# Mutational analysis of a minibinder against Kbp

The target is the bacterial potassium binding protein Kbp.

Target sequence: MSNEEGIAGGAGMEGAAGGAGKTERTYVVQSGDTLSKIAKQYYGDANKYMDIFNANKDKLSDPDKIQVGQELIIP

Starting binder sequence: RISLEELLEEPEYQEVIVHFSMSLARRRGRMPEDEETQRRMQVEHLEELAGMSDAEIERFVASTGLNSPETAREFFAELLALRRRVREILA

Structure prediction before any mutation:
């Protein structure tokens, strides 16, 4: 068992508030994904890719280079 | 008459426009800071796309580091279609 079990795996109990911004939803990158496609999926607007990029700057230095299996915060 | 600004709102093209513009901005080290700048850059990038050759587009797609060859081929095909649409608008 890895130590990522701190992530809410089940229900969003009371919004599973984390820290700043309360509960943060996440998405695990799939083959063929780009930030613009993920933004289109979650916001209906591919232009919102910047929100995802800015929320994940600790993991992402290049908005084109997301990896399958990578967990991204979707703000 | 349709403009490039109106093209930004067409559902068929939105994702590829955003992806193209995002990637080009990244290569140039000048990511947009807000939505107004993003839209202005998207229009400018569409104008640039109209002048790109197939070879230039292919090289650009290769530079994006997409996570599969199939995704890269799809993006290339989407950019060719987008370029054709932009050229029609600018004609």
């Amino acid at each position: 068992m890895s130590n990522e079990e701190g992530i809410a795996g089940g229900a969003g109990m009371e919004g599973a508030a984390g820290g700043a911004g309360k509960t943060e939803r996440t998405y695990v990158v799939q083959s063929g994904d780009t930030l613009s496609k993920i933004a289109k999926q979650y916001y209906g607007d591919a232009n919102k890719y910047m929100d995802i990029f800015n929320a994940n700057k600790d993991k992402l230095s290049d908005p084109d280079k997301i990896q399958v299996g990578q967990e991204l915060i979707i703000p | 008459r349709i403009s490039l600004e109106e093209l930004l709102e067409e559902p068929e093209y939105q994702e590829v426009i955003v992806h193209f513009s995002m990637s080009l901005a990244r290569r140039r080290g000048r990511m947009p800071e807000d939505e107004e700048t993003q839209r202005r850059m998207q229009v400018e990038h569409l104008e640039e796309l109209a002048g790109m050759s197939d070879a230039e587009i292919e090289r650009f797609v290769a530079s994006t580091g997409l996570n599969s060859p199939e995704t890269a081929r799809e993006f290339f095909a989407e950019l060719l279609a987008l370029r054709r649409r932009v050229r029609e608008i600018l004609a």

All structures and binding changes described here are computational predictions, not laboratory measurements.

1. The predicted effect of H19Q on binding is negative. In helix 2 of the binder, His19 rests against the target's Thr34 and hydrogen-bonds to its Asp64. Glutamine keeps these contacts and adds hydrogen bonds to Thr34 and Ser36, so the contacts do not explain the decline. The starting design remains the incumbent.

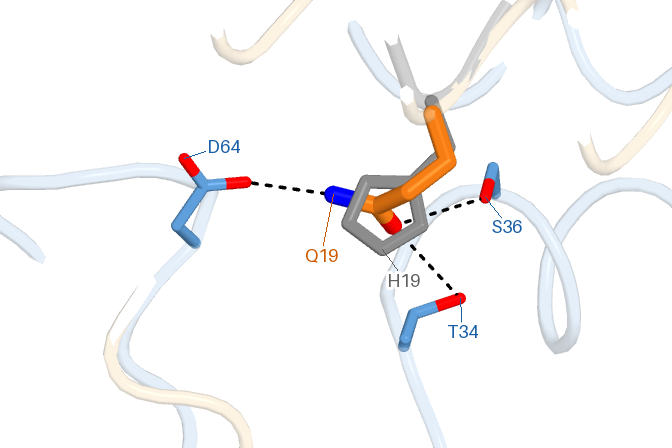
H19Q beside the target's Thr34, Ser36 and Asp64, with the old side chain gray, the new one orange and target residues blue. Each close-up shows one of several predicted models, with close polar atoms joined by dashes; the description keeps to bonds found in a majority of the models.

2. Relative to the incumbent, R26K/Q38E reduces modelled binding. Lysine in helix 2 still touches the target's Pro63 but lacks the arginine's salt bridge to Asp62. Glutamate in helix 3, unable to donate hydrogen bonds as glutamine does, loses those to the target's Asn47. Either loss could matter, and neither mutation is kept.

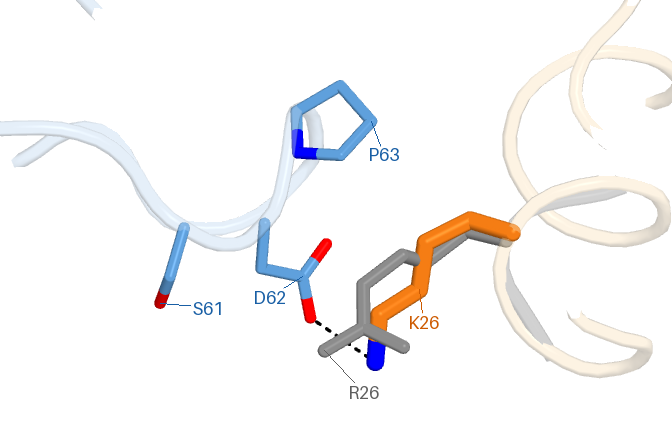
R26K with the target's Ser61, Asp62 and Pro63.

3. Per the model, M31Q/L66V probably lowers affinity. The binder's loop residue Met31 lies against the target's Tyr49 and Pro63, whereas polar glutamine only grazes Met50 and Pro63. Binder position 66 is marginal before and after, making lost hydrophobic packing the likelier reason this candidate is dropped.

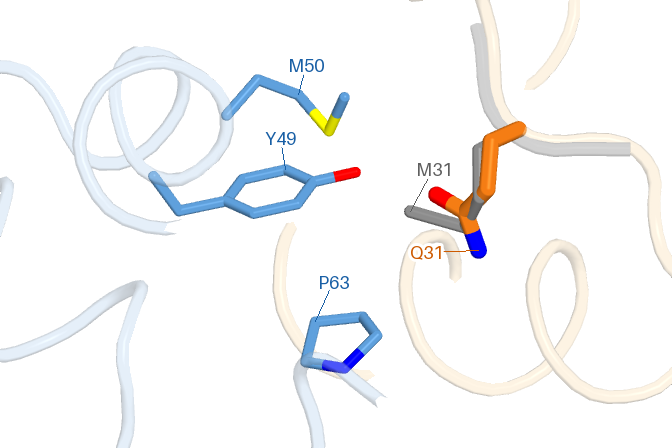
M31Q with the target's Tyr49, Met50 and Pro63.

4. The computed effect of E15D is strongly negative. From helix 2, Glu15 hydrogen-bonds to the target's Thr34 and Ser36 and lies along Ser36, Lys37 and Ala46. With aspartate, the complex cannot be reliably modelled. Since the charge is unchanged, glutamate's extra reach appears important, and it stays.

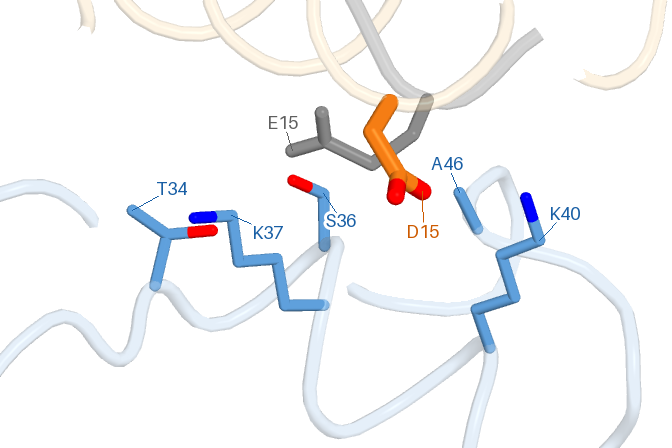
E15D with the target's Thr34, Ser36, Lys37, Lys40 and Ala46.

5. The E15R/M22Q candidate sharply reduces predicted binding and is discarded. No dependable arrangement emerges. Arginine would bring positive charge near the target's Lys37, while glutamine would put a polar group where Met22, also in helix 2, covers the target's Tyr49 and Pro63. Their contributions cannot be separated.

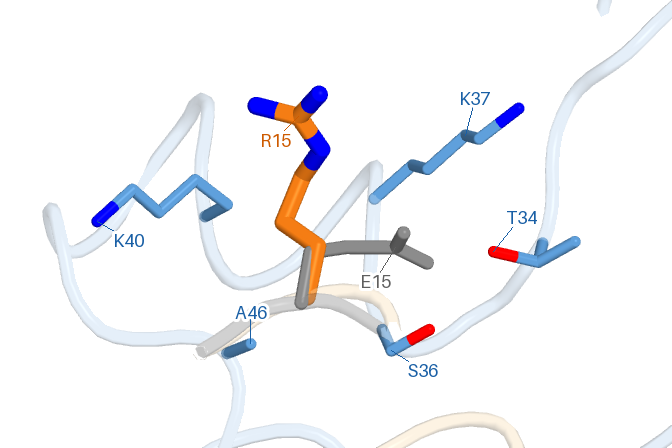
E15R, laid onto the earlier design's pose, with the target's Thr34, Ser36, Lys37, Lys40 and Ala46.

6. Y13F probably leaves modelled affinity unaltered. Although this position belongs to the binder's helix 2, neither ring makes a lasting contact with the target, so removing the hydroxyl plausibly costs little. The incumbent stands.

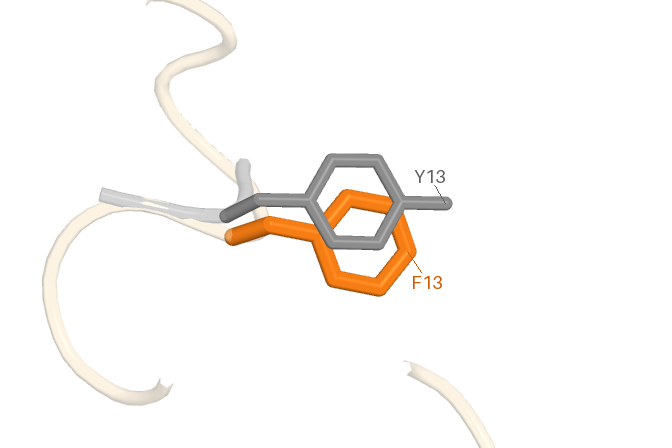
Y13F, with no target residue close enough to be drawn.

7. The effect of H19M/M22Y is predicted to be severely negative. The binder's placement becomes uncertain, and the pair is rejected. Methionine cannot replace histidine's hydrogen bond to the target's Asp64, and a rigid tyrosine may fit poorly where flexible Met22 meets the target's Tyr49 and Pro63.

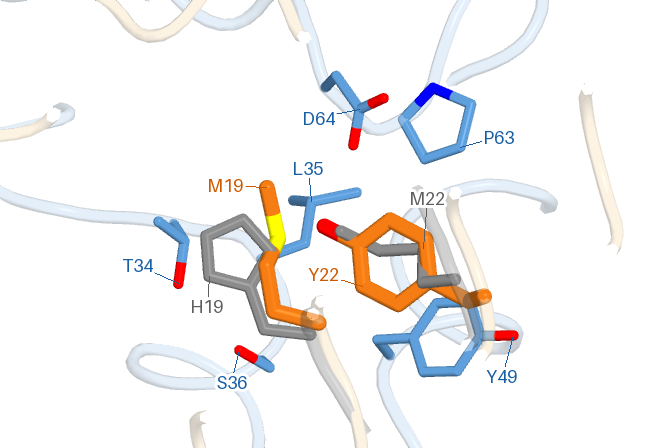
H19M/M22Y with the target's Thr34, Ser36, Tyr49, Pro63 and Asp64.

8. R26L/T64I does essentially nothing to computed binding and is not adopted. Leucine retains contact with the target's Pro63 but gives up the Asp62 salt bridge. Isoleucine, in helix 4, sits against the target's Asp64 as threonine did. The salt bridge thus seems dispensable, unless isoleucine compensates for it.

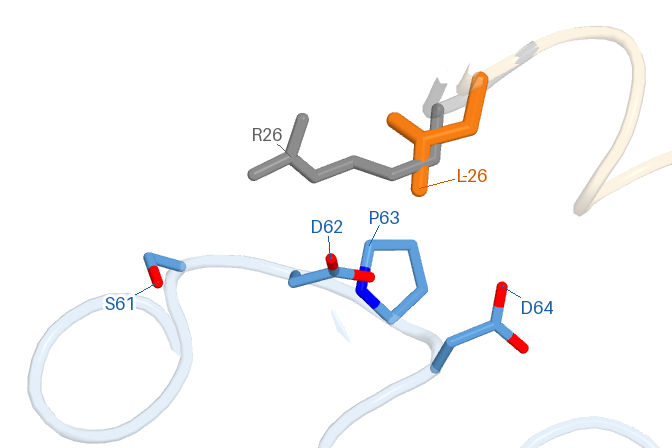
R26L with the target's Ser61, Asp62, Pro63 and Asp64.

9. According to the model, E15H/H19S/M31Y probably lowers affinity greatly. No trustworthy complex is obtained. The mutations remove Glu15's carboxylate, shorten the side chain that reaches the target's Asp64, and put a bulky ring beside the target's Tyr49. None can be singled out, and all are dropped.

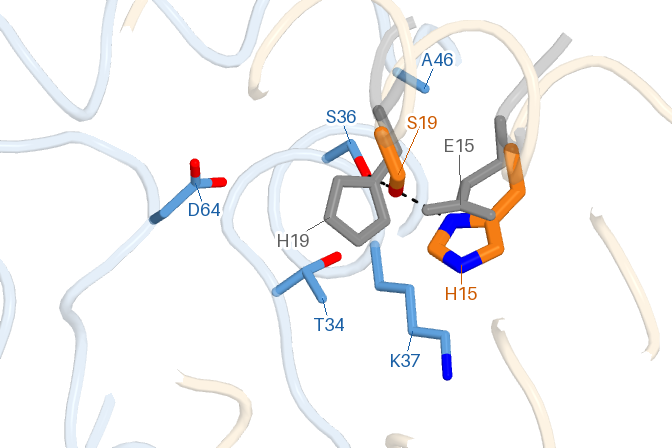
E15H/H19S with the target's Thr34, Ser36, Lys37, Ala46 and Asp64.

10. The predicted effect of Q38N/T64V/E78D is positive. Asparagine still hydrogen-bonds to the target's Asn47, though no longer to its backbone. Valine preserves packing on the target's Asp64, and position 78 in helix 5 has no stable target contact. Elsewhere, the binder's Gln14 settles against the target's Asp45, and its Asn67 bonds to the backbone of the target's Ile66. The gain cannot be assigned to one mutation, and all three enter the new incumbent.

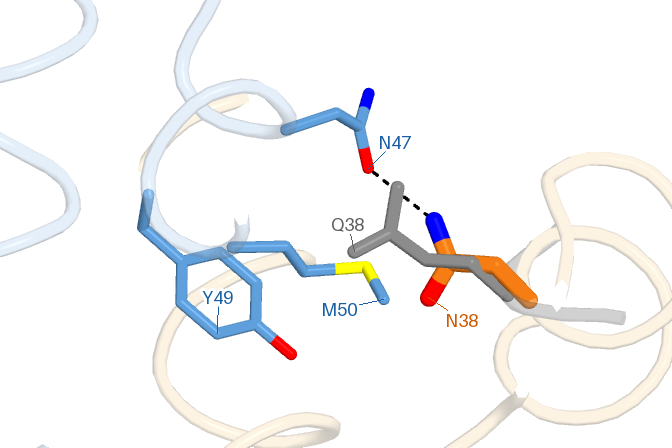
Q38N with the target's Asn47, Tyr49 and Met50.

11. Compared with this incumbent, E15W greatly reduces modelled binding and is rejected. Tryptophan leans on the target's Lys37 but forfeits glutamate's hydrogen bonds to Thr34 and Ser36. Bulk appears to be no substitute for a carboxylate that accepts bonds from hydroxyl groups.

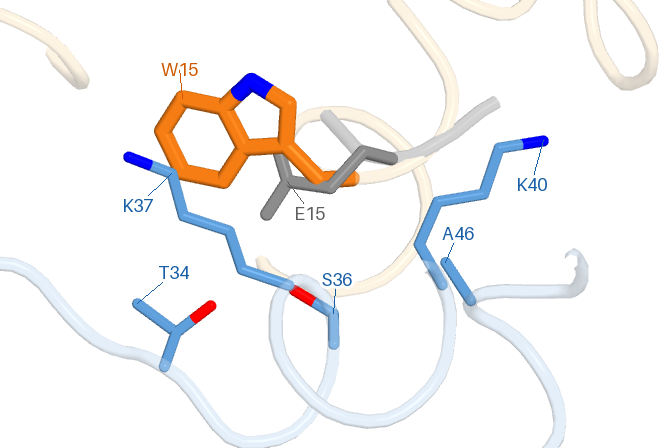
E15W with the target's Thr34, Ser36, Lys37, Lys40 and Ala46.

12. E15D/L66N/S68T is expected to lower affinity sharply and is set aside. Aspartate only skims the target's Ser36, Lys37 and Ala46, and the binder's neighbouring Gln14 loses its hold on Asp45 and the Ala46 backbone. Both loop mutations remain peripheral. Given candidate 4, the shortened acid is the likely cause.

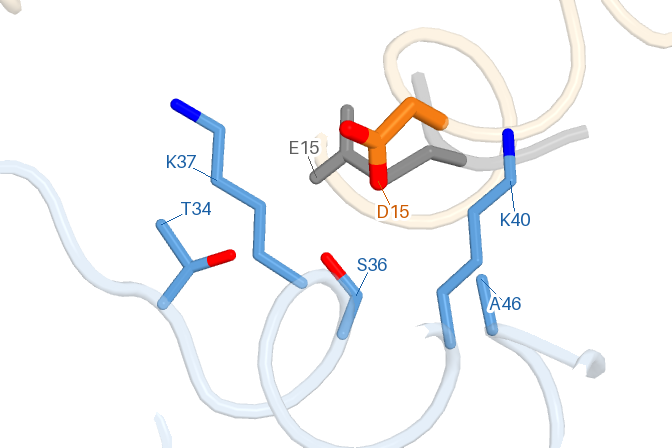
E15D with the target's Thr34, Ser36, Lys37, Lys40 and Ala46.

13. The computed effect of H19Q, now combined with Q38N/T64V/E78D, is positive, and it joins the incumbent. Glutamine's amide, both donor and acceptor, links the target's Thr34, Ser36 and Asp64, while the binder's Glu15 loses its bond to Thr34. Gln19 made the same contacts in candidate 1, so its value seems to depend on the surrounding sequence in a way those contacts do not reveal.

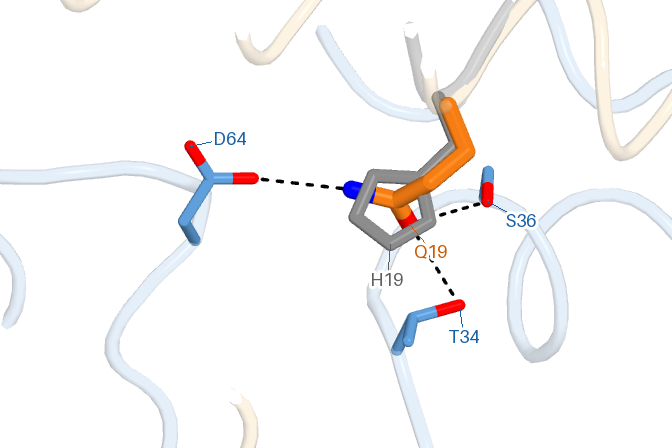
H19Q with the target's Thr34, Ser36 and Asp64.

14. The R27N/V64R/S68H candidate reduces predicted binding severely and is discarded. Arginine forms a salt bridge with the target's Asp64 but loses valine's packing there and its backbone hydrogen bond to the target's Lys65. The binder's Glu15 also releases Ser36. Binder positions 27 and 68 contribute little contact either way, suggesting that the long arginine unsettles the interface.

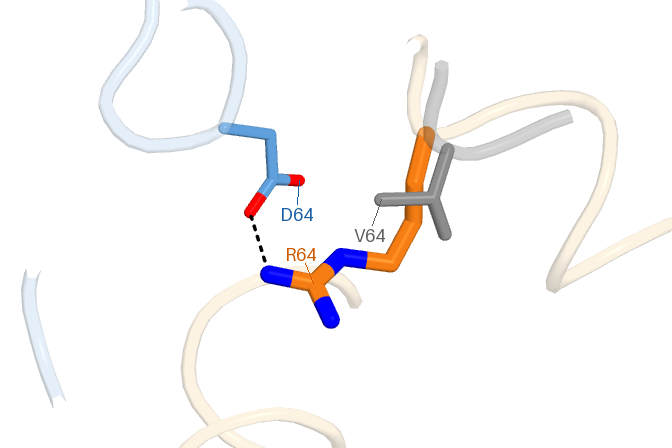
V64R with the target's Asp64.

15. Per the model, V18G/Q19I/G65T probably weakens affinity greatly. It yields no credible docking and is dropped. Glycine removes the valine nestled among the target's Ser36, Ala46, Asn47 and Tyr49, and may loosen helix 2. Isoleucine cannot make Gln19's hydrogen bonds, and threonine may constrain the binder's loop.

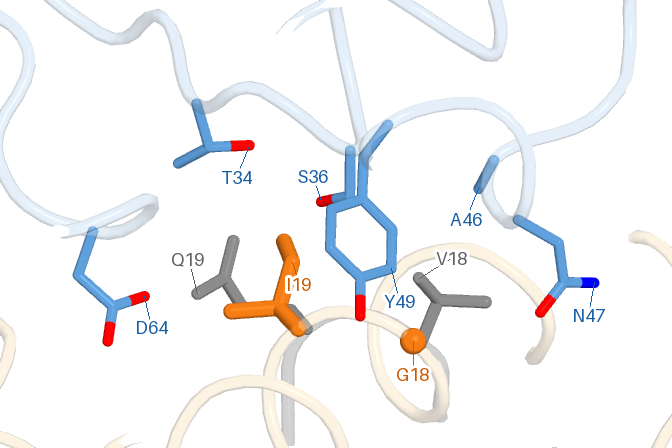
V18G/Q19I, laid onto the earlier design's pose, with the target's Thr34, Ser36, Ala46, Asn47, Tyr49 and Asp64.

16. The modelled effect of P11E/M31E/G65S is negative, and the incumbent stands. Glu11 in helix 2 gains a salt bridge to the target's Lys40, and Ser65 meets the target's Lys65. Glu31, however, abandons methionine's packing on the target's Tyr49. As in candidate 3, losing that hydrophobic contact may be decisive.

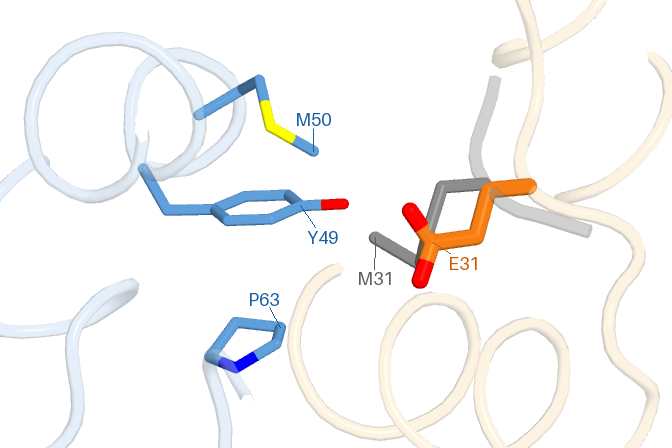
M31E with the target's Tyr49, Met50 and Pro63.

17. P11D/R26S improves predicted binding, and both mutations are carried forward. Aspartate forms a salt bridge with the target's Lys40, which proline scarcely reached. Serine trades arginine's Asp62 salt bridge and Ser61 backbone bond for a hydrogen bond to Asp62, still touching the target's Pro63. The new charge pair may help, but neither mutation is tested alone.

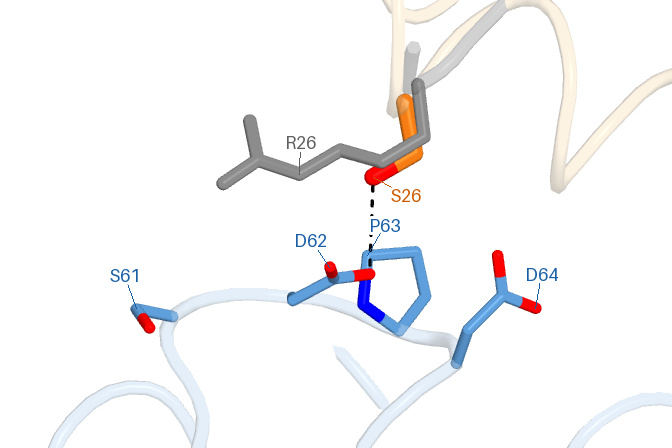
R26S with the target's Ser61, Asp62, Pro63 and Asp64.

18. G65E probably does not alter computed affinity and is not retained. Glutamate in this binder loop forms a salt bridge with the target's Lys65, which glycine only brushed. Solvent exposure or lost loop flexibility may offset the attraction.

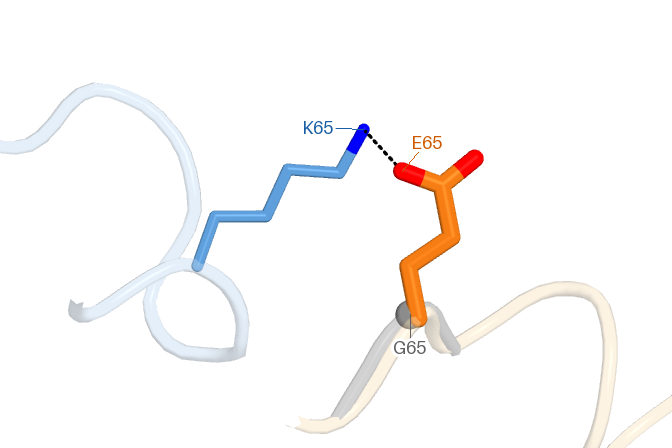
G65E with the target's Lys65.

The best design is candidate 17, which carries P11D/H19Q/R26S/Q38N/T64V/E78D and is predicted to bind far better than the starting design, with a confidently modelled interface.

Final binder sequence: RISLEELLEEDEYQEVIVQFSMSLASRRGRMPEDEETNRRMQVEHLEELAGMSDAEIERFVASVGLNSPETAREFFADLLALRRRVREILA

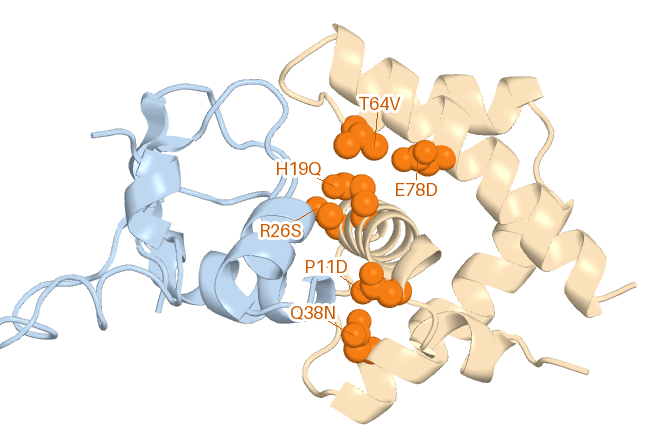
The final complex, with the target pale blue, the binder pale orange and side chains that differ from the start as orange spheres.

The predictions favor an interface carried by the binder's helix 2. Glu15 has the clearest support: its long acidic side chain reaches the target's Ser36 and Lys37, and every candidate replacing it fares far worse. Gln14 bonds to the target's Lys40, Asp45 and Ala46, while Gln19, in the final sequence context, bridges Thr34, Ser36 and Asp64. Hydrophobic Val18, Met22 and the loop residue Met31 gather around the target's Tyr49, although they were mutated only in combinations.

Around this centre, the modelled preference is for an acid at binder position 11 facing Lys40, an amide at 38 facing Asn47, and a compact β-branched residue at 64 against the target's Asp64. Position 26 needs no positive charge, and serine serves in the best design. The predictions argue against shortening or replacing Glu15, introducing polar residues at 22 or 31, placing nonpolar residues at 19, and pursuing extra salt bridges at the expense of existing packing.